# A nanobody against a bacterial DUF4440 domain-containing protein

The target, a DUF4440 domain-containing protein: MLNVLTISEMTATRAAIIGLRTNNDFIAGSKAVLIQSLKEKMANGIAHFLFIKKSGEVREAWGTLNKSLVAKYINGRGVSREVFFTTAYFDVEKGAWRSFRWESIISIL

The starting nanobody, numbered sequentially along the chain: QVQLQESGGGLVQAGGSLRLSCAASERLRNALAMGWFRQGPGKEREFAAAIDRVFDKLYYADSVKGRFTISRDNDKNTVYLQMNSLKPDDTAVYYCAAVQPTPSPDGNEDDGIDYWGQGTQVTVSS

A model of the two together, with the target as the first chain:
Amino acid sequence: MLNVLTISEMTATRAAIIGLRTNNDFIAGSKAVLIQSLKEKMANGIAHFLFIKKSGEVREAWGTLNKSLVAKYINGRGVSREVFFTTAYFDVEKGAWRSFRWESIISIL
Amino acid sequence: QVQLQESGGGLVQAGGSLRLSCAASERLRNALAMGWFRQGPGKEREFAAAIDRVFDKLYYADSVKGRFTISRDNDKNTVYLQMNSLKPDDTAVYYCAAVQPTPSPDGNEDDGIDYWGQGTQVTVSS
């Protein structure tokens, strides 16, 4: 189930948290929108994206949330990560679930 | 140094209740969210419940909704998990978790959690 309020509420939530962590409302808004676009892309297949690790290293990732691609690997992980301000994805290179902190997103490739 | 200390685990019969506590250090007074994960025998660690300070919302995994209640005592800087109607499937090590406004450099990159407790065992017998 998807509706406009739910989408707007999650993007606003992400912007609020990113803003708290970066102290930069302009960056927070653009990263929140970027994450929403990334999640939509991953729902439809594999997305190629960049985020920055705590170490400062840029991580290049190939991830998916596509139900068919991840059906045998779902153990209830994805929803719980959003409550801790990260987005989970199935990393097709590592063959495992990973997540990124919302403020760490750089770009979709 | 321990930043989160769980207590209240133990052995209980099915249908019983337990209350877990997670005492947080002063460093974590401004944590954005705190909550509980659990790991049963041979299973991956899974989310159970959380409370956030940004939106004052409570979150529960479907498997515990209606049976578990999370709460926070700000004066004691402590989060509680009241577990009622316990089932053998609730047997697990329960871990407290916390997320800071500024992510900890010591946190695990793969889960985004800044601090984990050492865990407390809950065993539910039939």
């Amino acid at each position: 189930m998807l509706n406009v309020l739910t989408i707007s509420e999650m993007t606003a939530t992400r912007a609020a948290i990113i803003g708290l962590r970066t102290n930069n409302d302009f960056i927070a808004g653009s990263k929140a929108v970027l994450i929403q676009s990334l999640k939509e892309k991953m729902a439809n297949g594999i997305a190629h994206f960049l985020f920055i690790k705590k170490s400062g290293e840029v991580r290049e990732a190939w991830g998916t949330l596509n139900k068919s691609l991840v059906a045998k690997y779902i153990n209830g992980r994805g929803v719980s990560r959003e409550v801790f301000f990260t987005t989970a994805y199935f990393d097709v290179e590592k063959g495992a679930w990973r997540s990124f902190r919302w403020e760490s997103i750089i770009s979709i490739l | 140094q321990v930043q989160l200390q769980e207590s209240g685990g133990g052995l209980v019969q099915a249908g019983g209740s337990l209350r877990l506590s997670c005492a947080a250090s002063e460093r974590l007074r401004n944590a954005l969210a705190m909550g509980w994960f659990r790991q049963g025998p041979g299973k991956e660690r899974e989310f159970a419940a959380a409370i956030d300070r940004v939106f004052d919302k409570l979150y529960y995994a479907d498997s515990v909704k209606g049976r578990f209640t999370i709460s926070r005592d700000n004066d004691k800087n402590t989060v509680y998990l009241q577990m009622n109607s316990l089932k053998p499937d609730d047997t697990a090590v329960y871990y407290c978790a916390a997320v800071q406004p500024t992510p900890s450099p010591d946190g695990n990159e793969d889960d985004g959690i800044d601090y984990w407790g050492q865990g407390t065992q809950v065993t539910v017998s039939s």

All structures and binding changes described here are computed by a model, not measured.

## CDR2 and CDR3

The first design, Y59→W + G112→N, leaves predicted affinity about level. W59 rests on target V83 as the tyrosine did. N112 packs against target T86 and R101 and hydrogen-bonds to target S99, but these additions bring no net benefit. The starting sequence remains the incumbent.

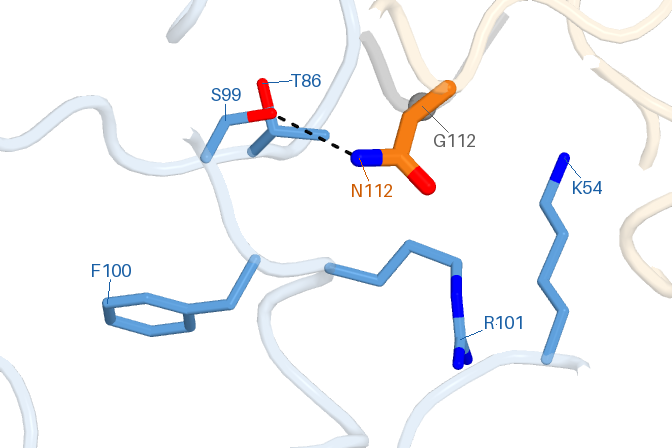
G112→N near target T86, S99 and R101; in close-ups, old side chains are gray, new ones orange and target residues blue. Dashes in these pictures mark polar contacts in a single prediction; the text counts only contacts that most of the models share.

With R53→I + S104→A + E109→D, predicted affinity rises, and all three mutations are carried forward. Position 53 has no steady target contact before or after, and A104 keeps the backbone hydrogen bond to target K54. D109 adds packing on that lysine and a salt bridge to target R101, a plausible but unisolated source of the gain.

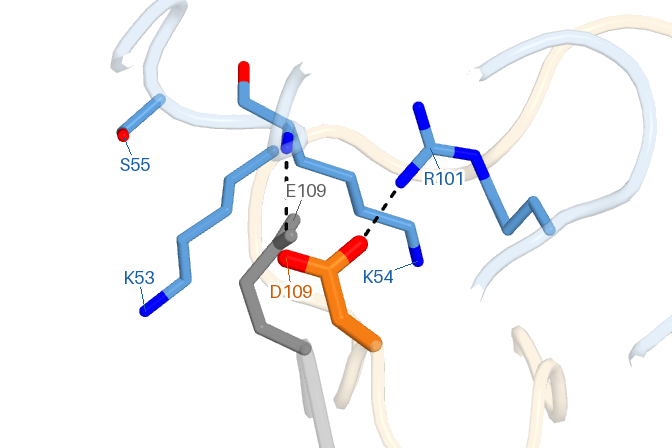
E109→D with target K53, K54 and R101.

## Around target F84 and F85

G35→V + V99→M + D111→L is computed to be strongly unfavorable, and the model cannot place the nanobody with confidence. In the incumbent, V99 packs on target F84 and F85, while G35 and D111 graze F84. Added bulk may crowd these rings.

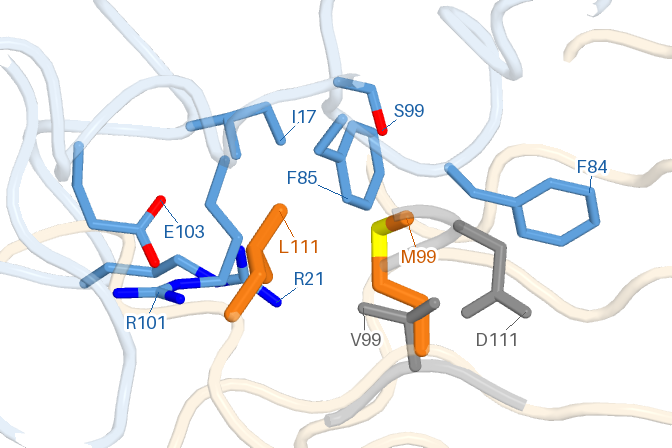
V99→M and D111→L laid onto the incumbent's pose, near target F84, F85 and S99.

Predicted affinity falls steeply with L32→M + A33→V + D109→H. M32 extends from target F85 to I17 and L20, and V33 keeps alanine's contacts with target F84 and F85. H109, however, gives up the packing on target K53 and K54, the hydrogen bond and the salt bridge. Removing an acid from this basic patch probably outweighs the added hydrophobic contact.

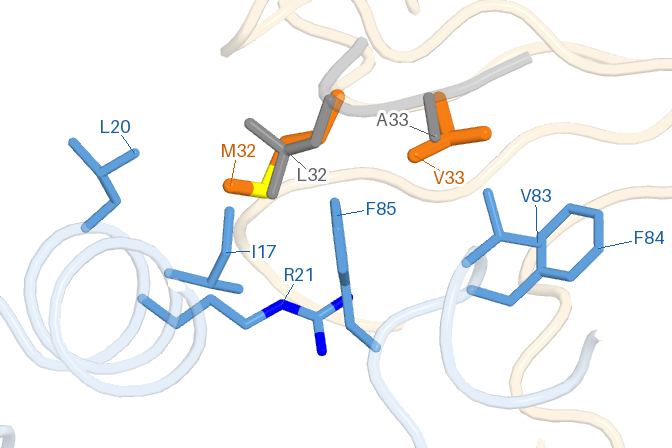
L32→M and A33→V with target I17, L20, F84 and F85.

D52→F + F55→V + P103→D is predicted to weaken binding greatly, leaving no reliable complex. The incumbent sets D52 against target F85, F55 against target T13, A16 and I17, and P103 against target R21. With all three sites altered, the loss cannot be assigned to one.

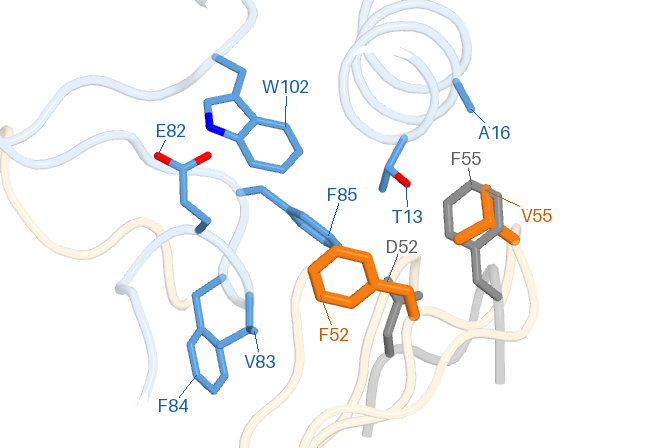
D52→F and F55→V with target T13, A16, F84 and F85.

## CDR2 and the target's N-terminal helix

The calculation disfavors F55→N + G107→D. Where the phenylalanine covered helix residues T13, A16 and I17 of the target, N55 only brushes T13. D107 finds no steady partner, and binder P101 and D109 lose hydrogen bonds. A small polar amide seems a poor cover for this largely nonpolar surface.

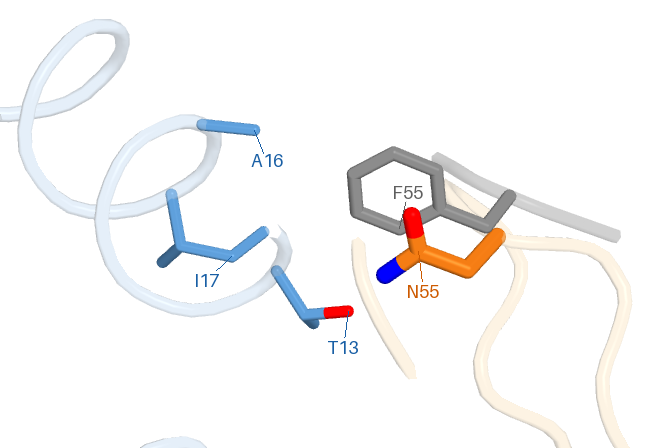
F55→N with target T13, A16 and I17.

For A33→W + F55→H + P103→Y, predicted affinity falls sharply and the docking becomes uncertain. Large rings replace compact residues beside target F84, F85 and R21, while a more polar ring faces the helix. Crowding and poorer nonpolar packing are both possible.

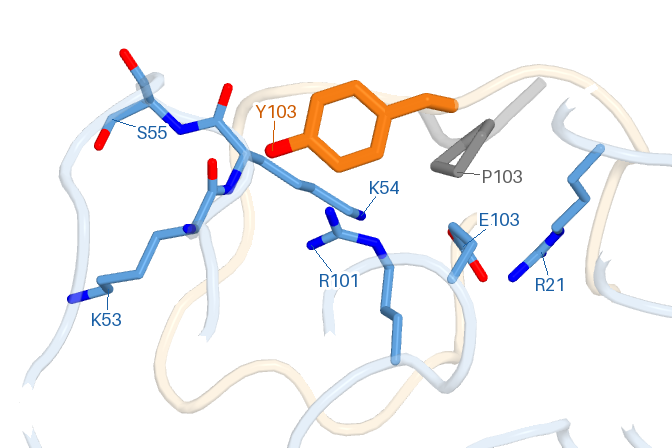
P103→Y laid onto the incumbent's pose, near target R21, K54 and R101.

M34→L + F55→N + K57→H is computed to be unfavorable. Position 34 had little contact to lose, but N55 again only skims the helix, and H57 forfeits the lysine's salt bridge to target E9. Two weaker designs sharing N55 point to the phenylalanine's value, though neither isolates it.

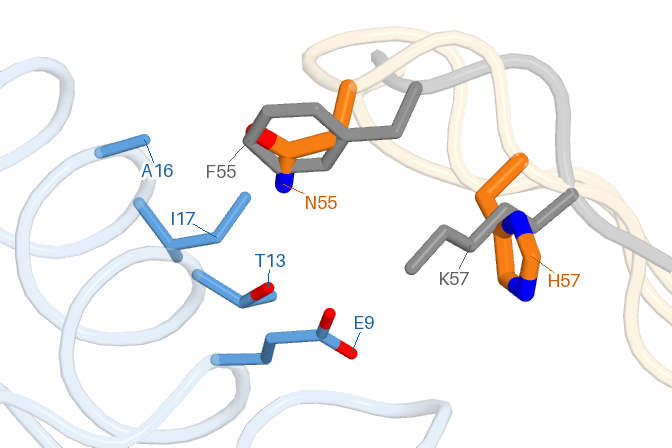
F55→N and K57→H with target E9, T13, A16 and I17.

K57→Y + Y59→G + D109→V is strongly disfavored by the calculation, which yields no dependable structure. The mutations remove the charges that paired with target E9 and R101, along with the ring resting on target V83. Any of these losses could matter.

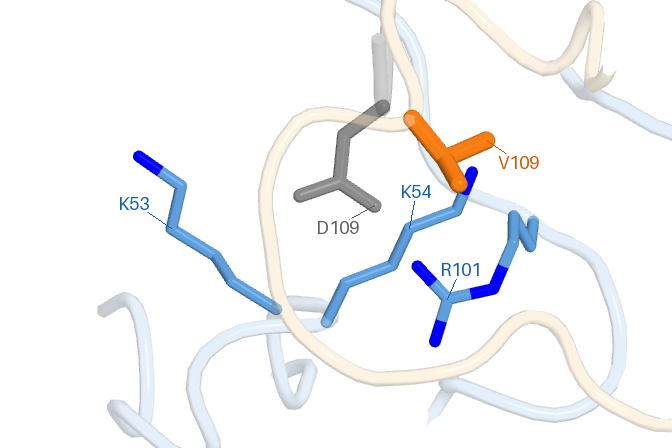
D109→V laid onto the incumbent's pose, near target K53, K54 and R101.

## CDR3 and the neighboring loops

A large fall in predicted affinity follows V99→I + P105→L + D114→Y, with the binding geometry unresolved. V99 packed on target F84 and F85, whereas P105 and D114 only grazed target K54, and D114 also target R21. Larger side chains may distort CDR3, but the contacts do not settle the cause.

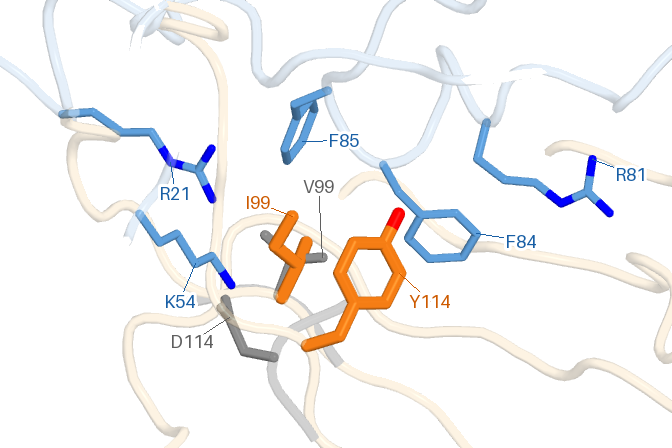
D114→Y and V99→I laid onto the incumbent's pose, near target R21, K54, F84 and F85.

L32→D + V54→A + G107→L is predicted to weaken binding severely, and no trustworthy arrangement emerges. A carboxylate replaces the leucine against target F85, and the residue on target I17 shrinks. Both changes plausibly erode hydrophobic packing, while losing G107 may restrict the loop.

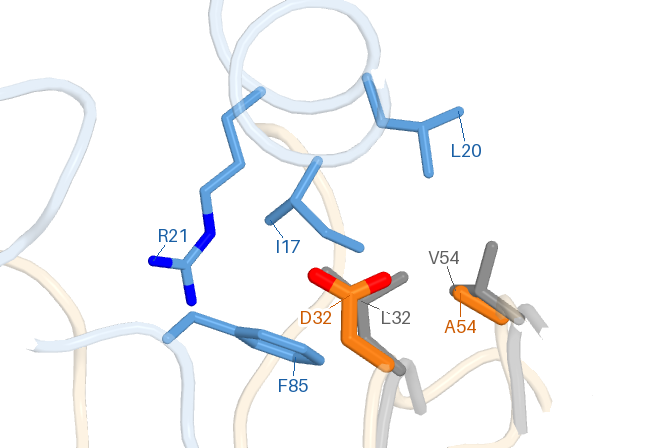
L32→D and V54→A laid onto the incumbent's pose, near target I17, L20 and F85.

P101→L + N108→D is predicted to strengthen binding and becomes the incumbent. L101 retains proline's backbone hydrogen bond to target R21 and adds packing on target L20 and R21. Leucine suits both a neighboring leucine and an arginine's aliphatic stem. D108 stays at the fringe of target K54, though its charge may help, and binder D106 gains a backbone hydrogen bond to that lysine.

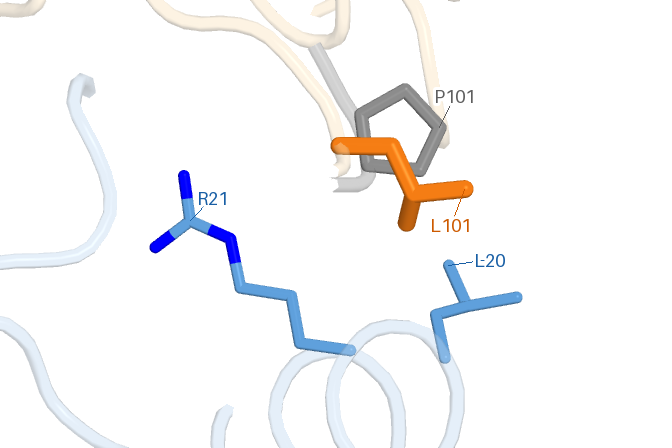
P101→L with target L20 and R21.

With A33→K + Y59→R + D110→N, predicted affinity falls heavily and the nanobody's position is left in doubt. Positive charges replace residues that packed on target V83, F84 and F85, and the acid paired with target R98 is neutralized. Each change looks chemically mismatched to its site.

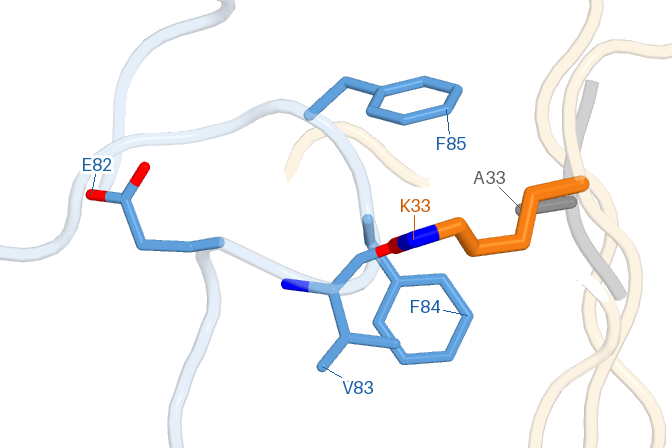
A33→K with target V83, F84 and F85.

The calculation strongly disfavors A33→G + F55→S + Q100→I and offers no credible docking. Glycine and serine strip away side chains that met target F84, F85 and the helix, which may explain the loss. Q100 bonded to target R21 through its backbone, so the effect of isoleucine is harder to judge.

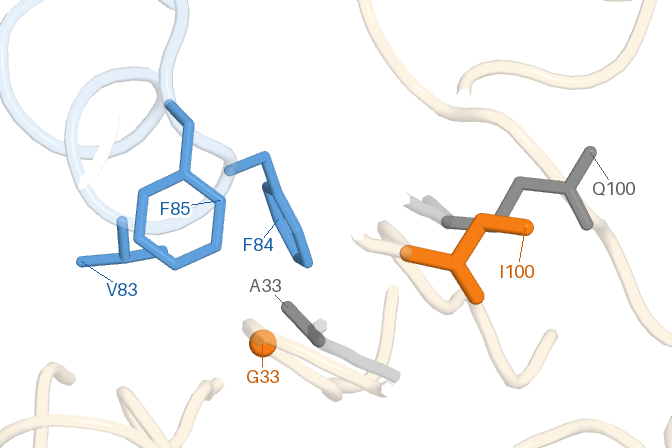
A33→G and Q100→I with target V83, F84 and F85.

## The basic patch and the aromatic patch

L101→R + P103→E + A104→S is predicted to weaken binding. The binder's new arginine hydrogen-bonds to target N23 and the backbone of target L20, but loses leucine's hold on target R21. The new glutamate forms a salt bridge with target R101 yet approaches target E103, where repulsion may offset it. S104 loses the backbone bond to target K54.

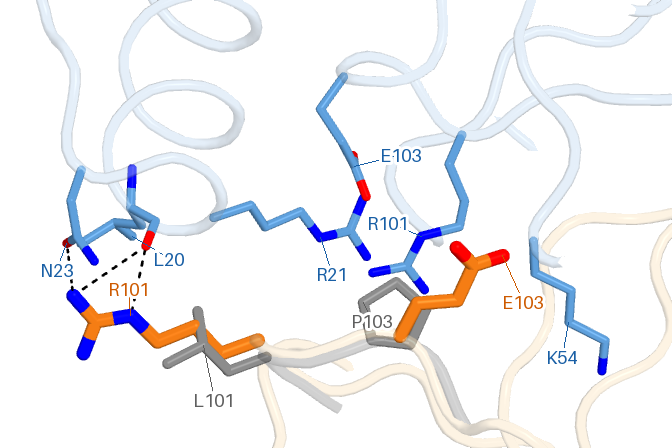
L101→R and P103→E with target L20, R21, N23, R101 and E103.

A33→L + A104→S + D109→E is favored by the calculation and replaces the incumbent. L33 reaches target V83 as well as F84 and F85, although binder A50 and A97 lose contact with F84. Positions 104 and 109 regain their starting residues, keeping their hydrogen bonds to target K54 and the salt bridge from 109 to target R101. Leucine's wider nonpolar reach may account for the gain, though it is not tested alone.

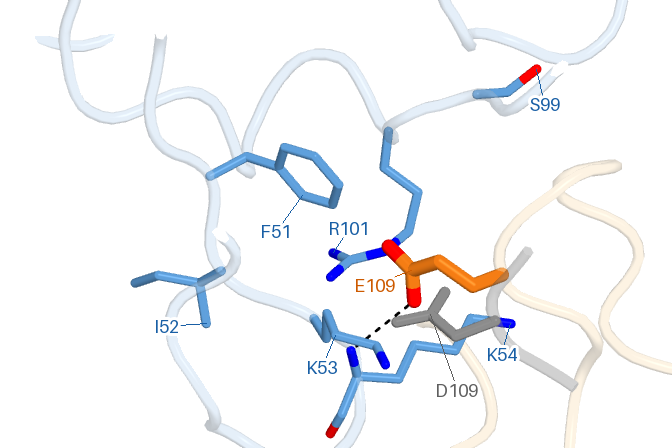
D109→E with target K53, K54 and R101.

Predicted affinity falls far with L33→A + Q100→N + L101→V. N100 preserves the backbone bond to target R21, but among target residues A33 packs only on F85, and V101 hardly reaches L20 or R21. The result fits the idea that the two leucines supply useful packing.

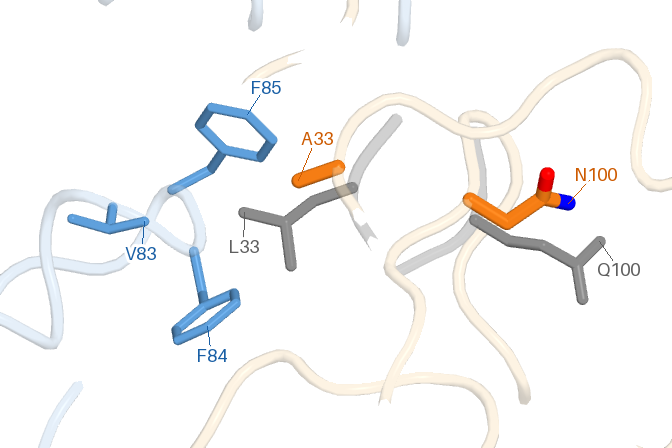
L33→A and Q100→N with target V83, F84 and F85.

P105→K + G112→F + I113→L is computed to be highly unfavorable, with no well-defined complex. I113 packed on target F84, and G112 lay just beside target F84 and T86. Asparagine was tolerated at 112, but a phenyl ring may be too large. K105 could also repel nearby target K54.

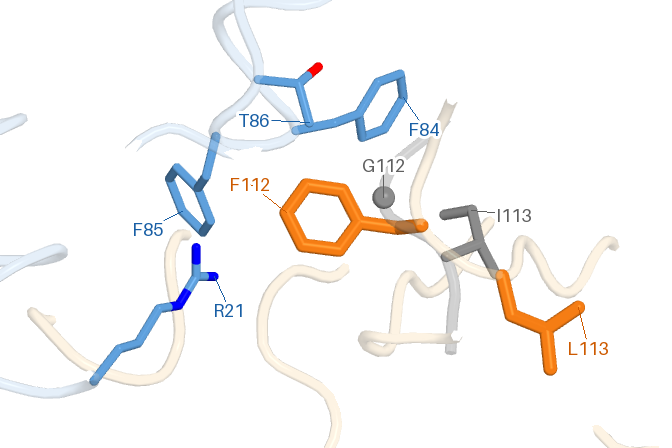
G112→F and I113→L with target F84, F85 and T86.

## What the target asks of a binder

The best design overall carries A33→L + R53→I + P101→L + N108→D. It has a confidently modelled interface and far higher predicted affinity than the start.

Its sequence: QVQLQESGGGLVQAGGSLRLSCAASERLRNALLMGWFRQGPGKEREFAAAIDIVFDKLYYADSVKGRFTISRDNDKNTVYLQMNSLKPDDTAVYYCAAVQLTPSPDGDEDDGIDYWGQGTQVTVSS

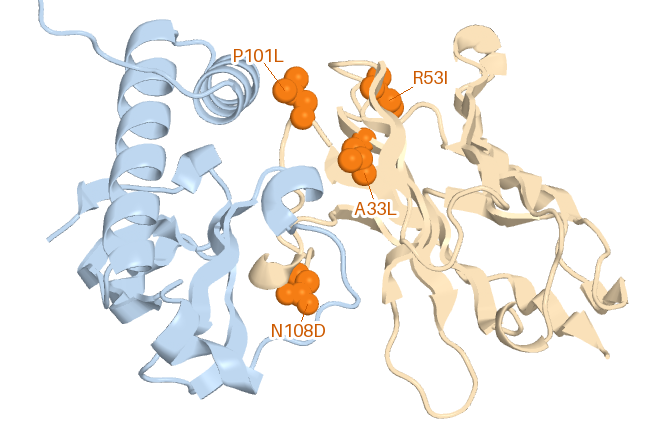
The whole final complex, with the target pale blue, the binder pale orange and side chains that differ from the start as orange spheres.

The predictions favor nonpolar packing around target V83, F84 and F85, supplied by binder L32, L33, F37, F47, Y59, V99 and I113. Leucine suits position 33, and tryptophan appears tolerated at 59. Along the target's helix from T13 to R21, they favor binder V54, a phenylalanine at 55 and a leucine at 101.

Facing the target's basic patch, they favor acids: aspartate or glutamate at binder position 109 for target R101, D110 for target R98 and D114 for target K54. CDR3 also uses backbone hydrogen bonds to target R21, K54 and S99, with serine or alanine both serving at binder position 104.

The predictions argue against putting charge on the aromatic patch, shrinking binder F55 or making it polar, replacing P103, neutralizing the acids, or adding large rings at 33 and 112. Because mutations always come in groups, these single-position preferences remain inferences.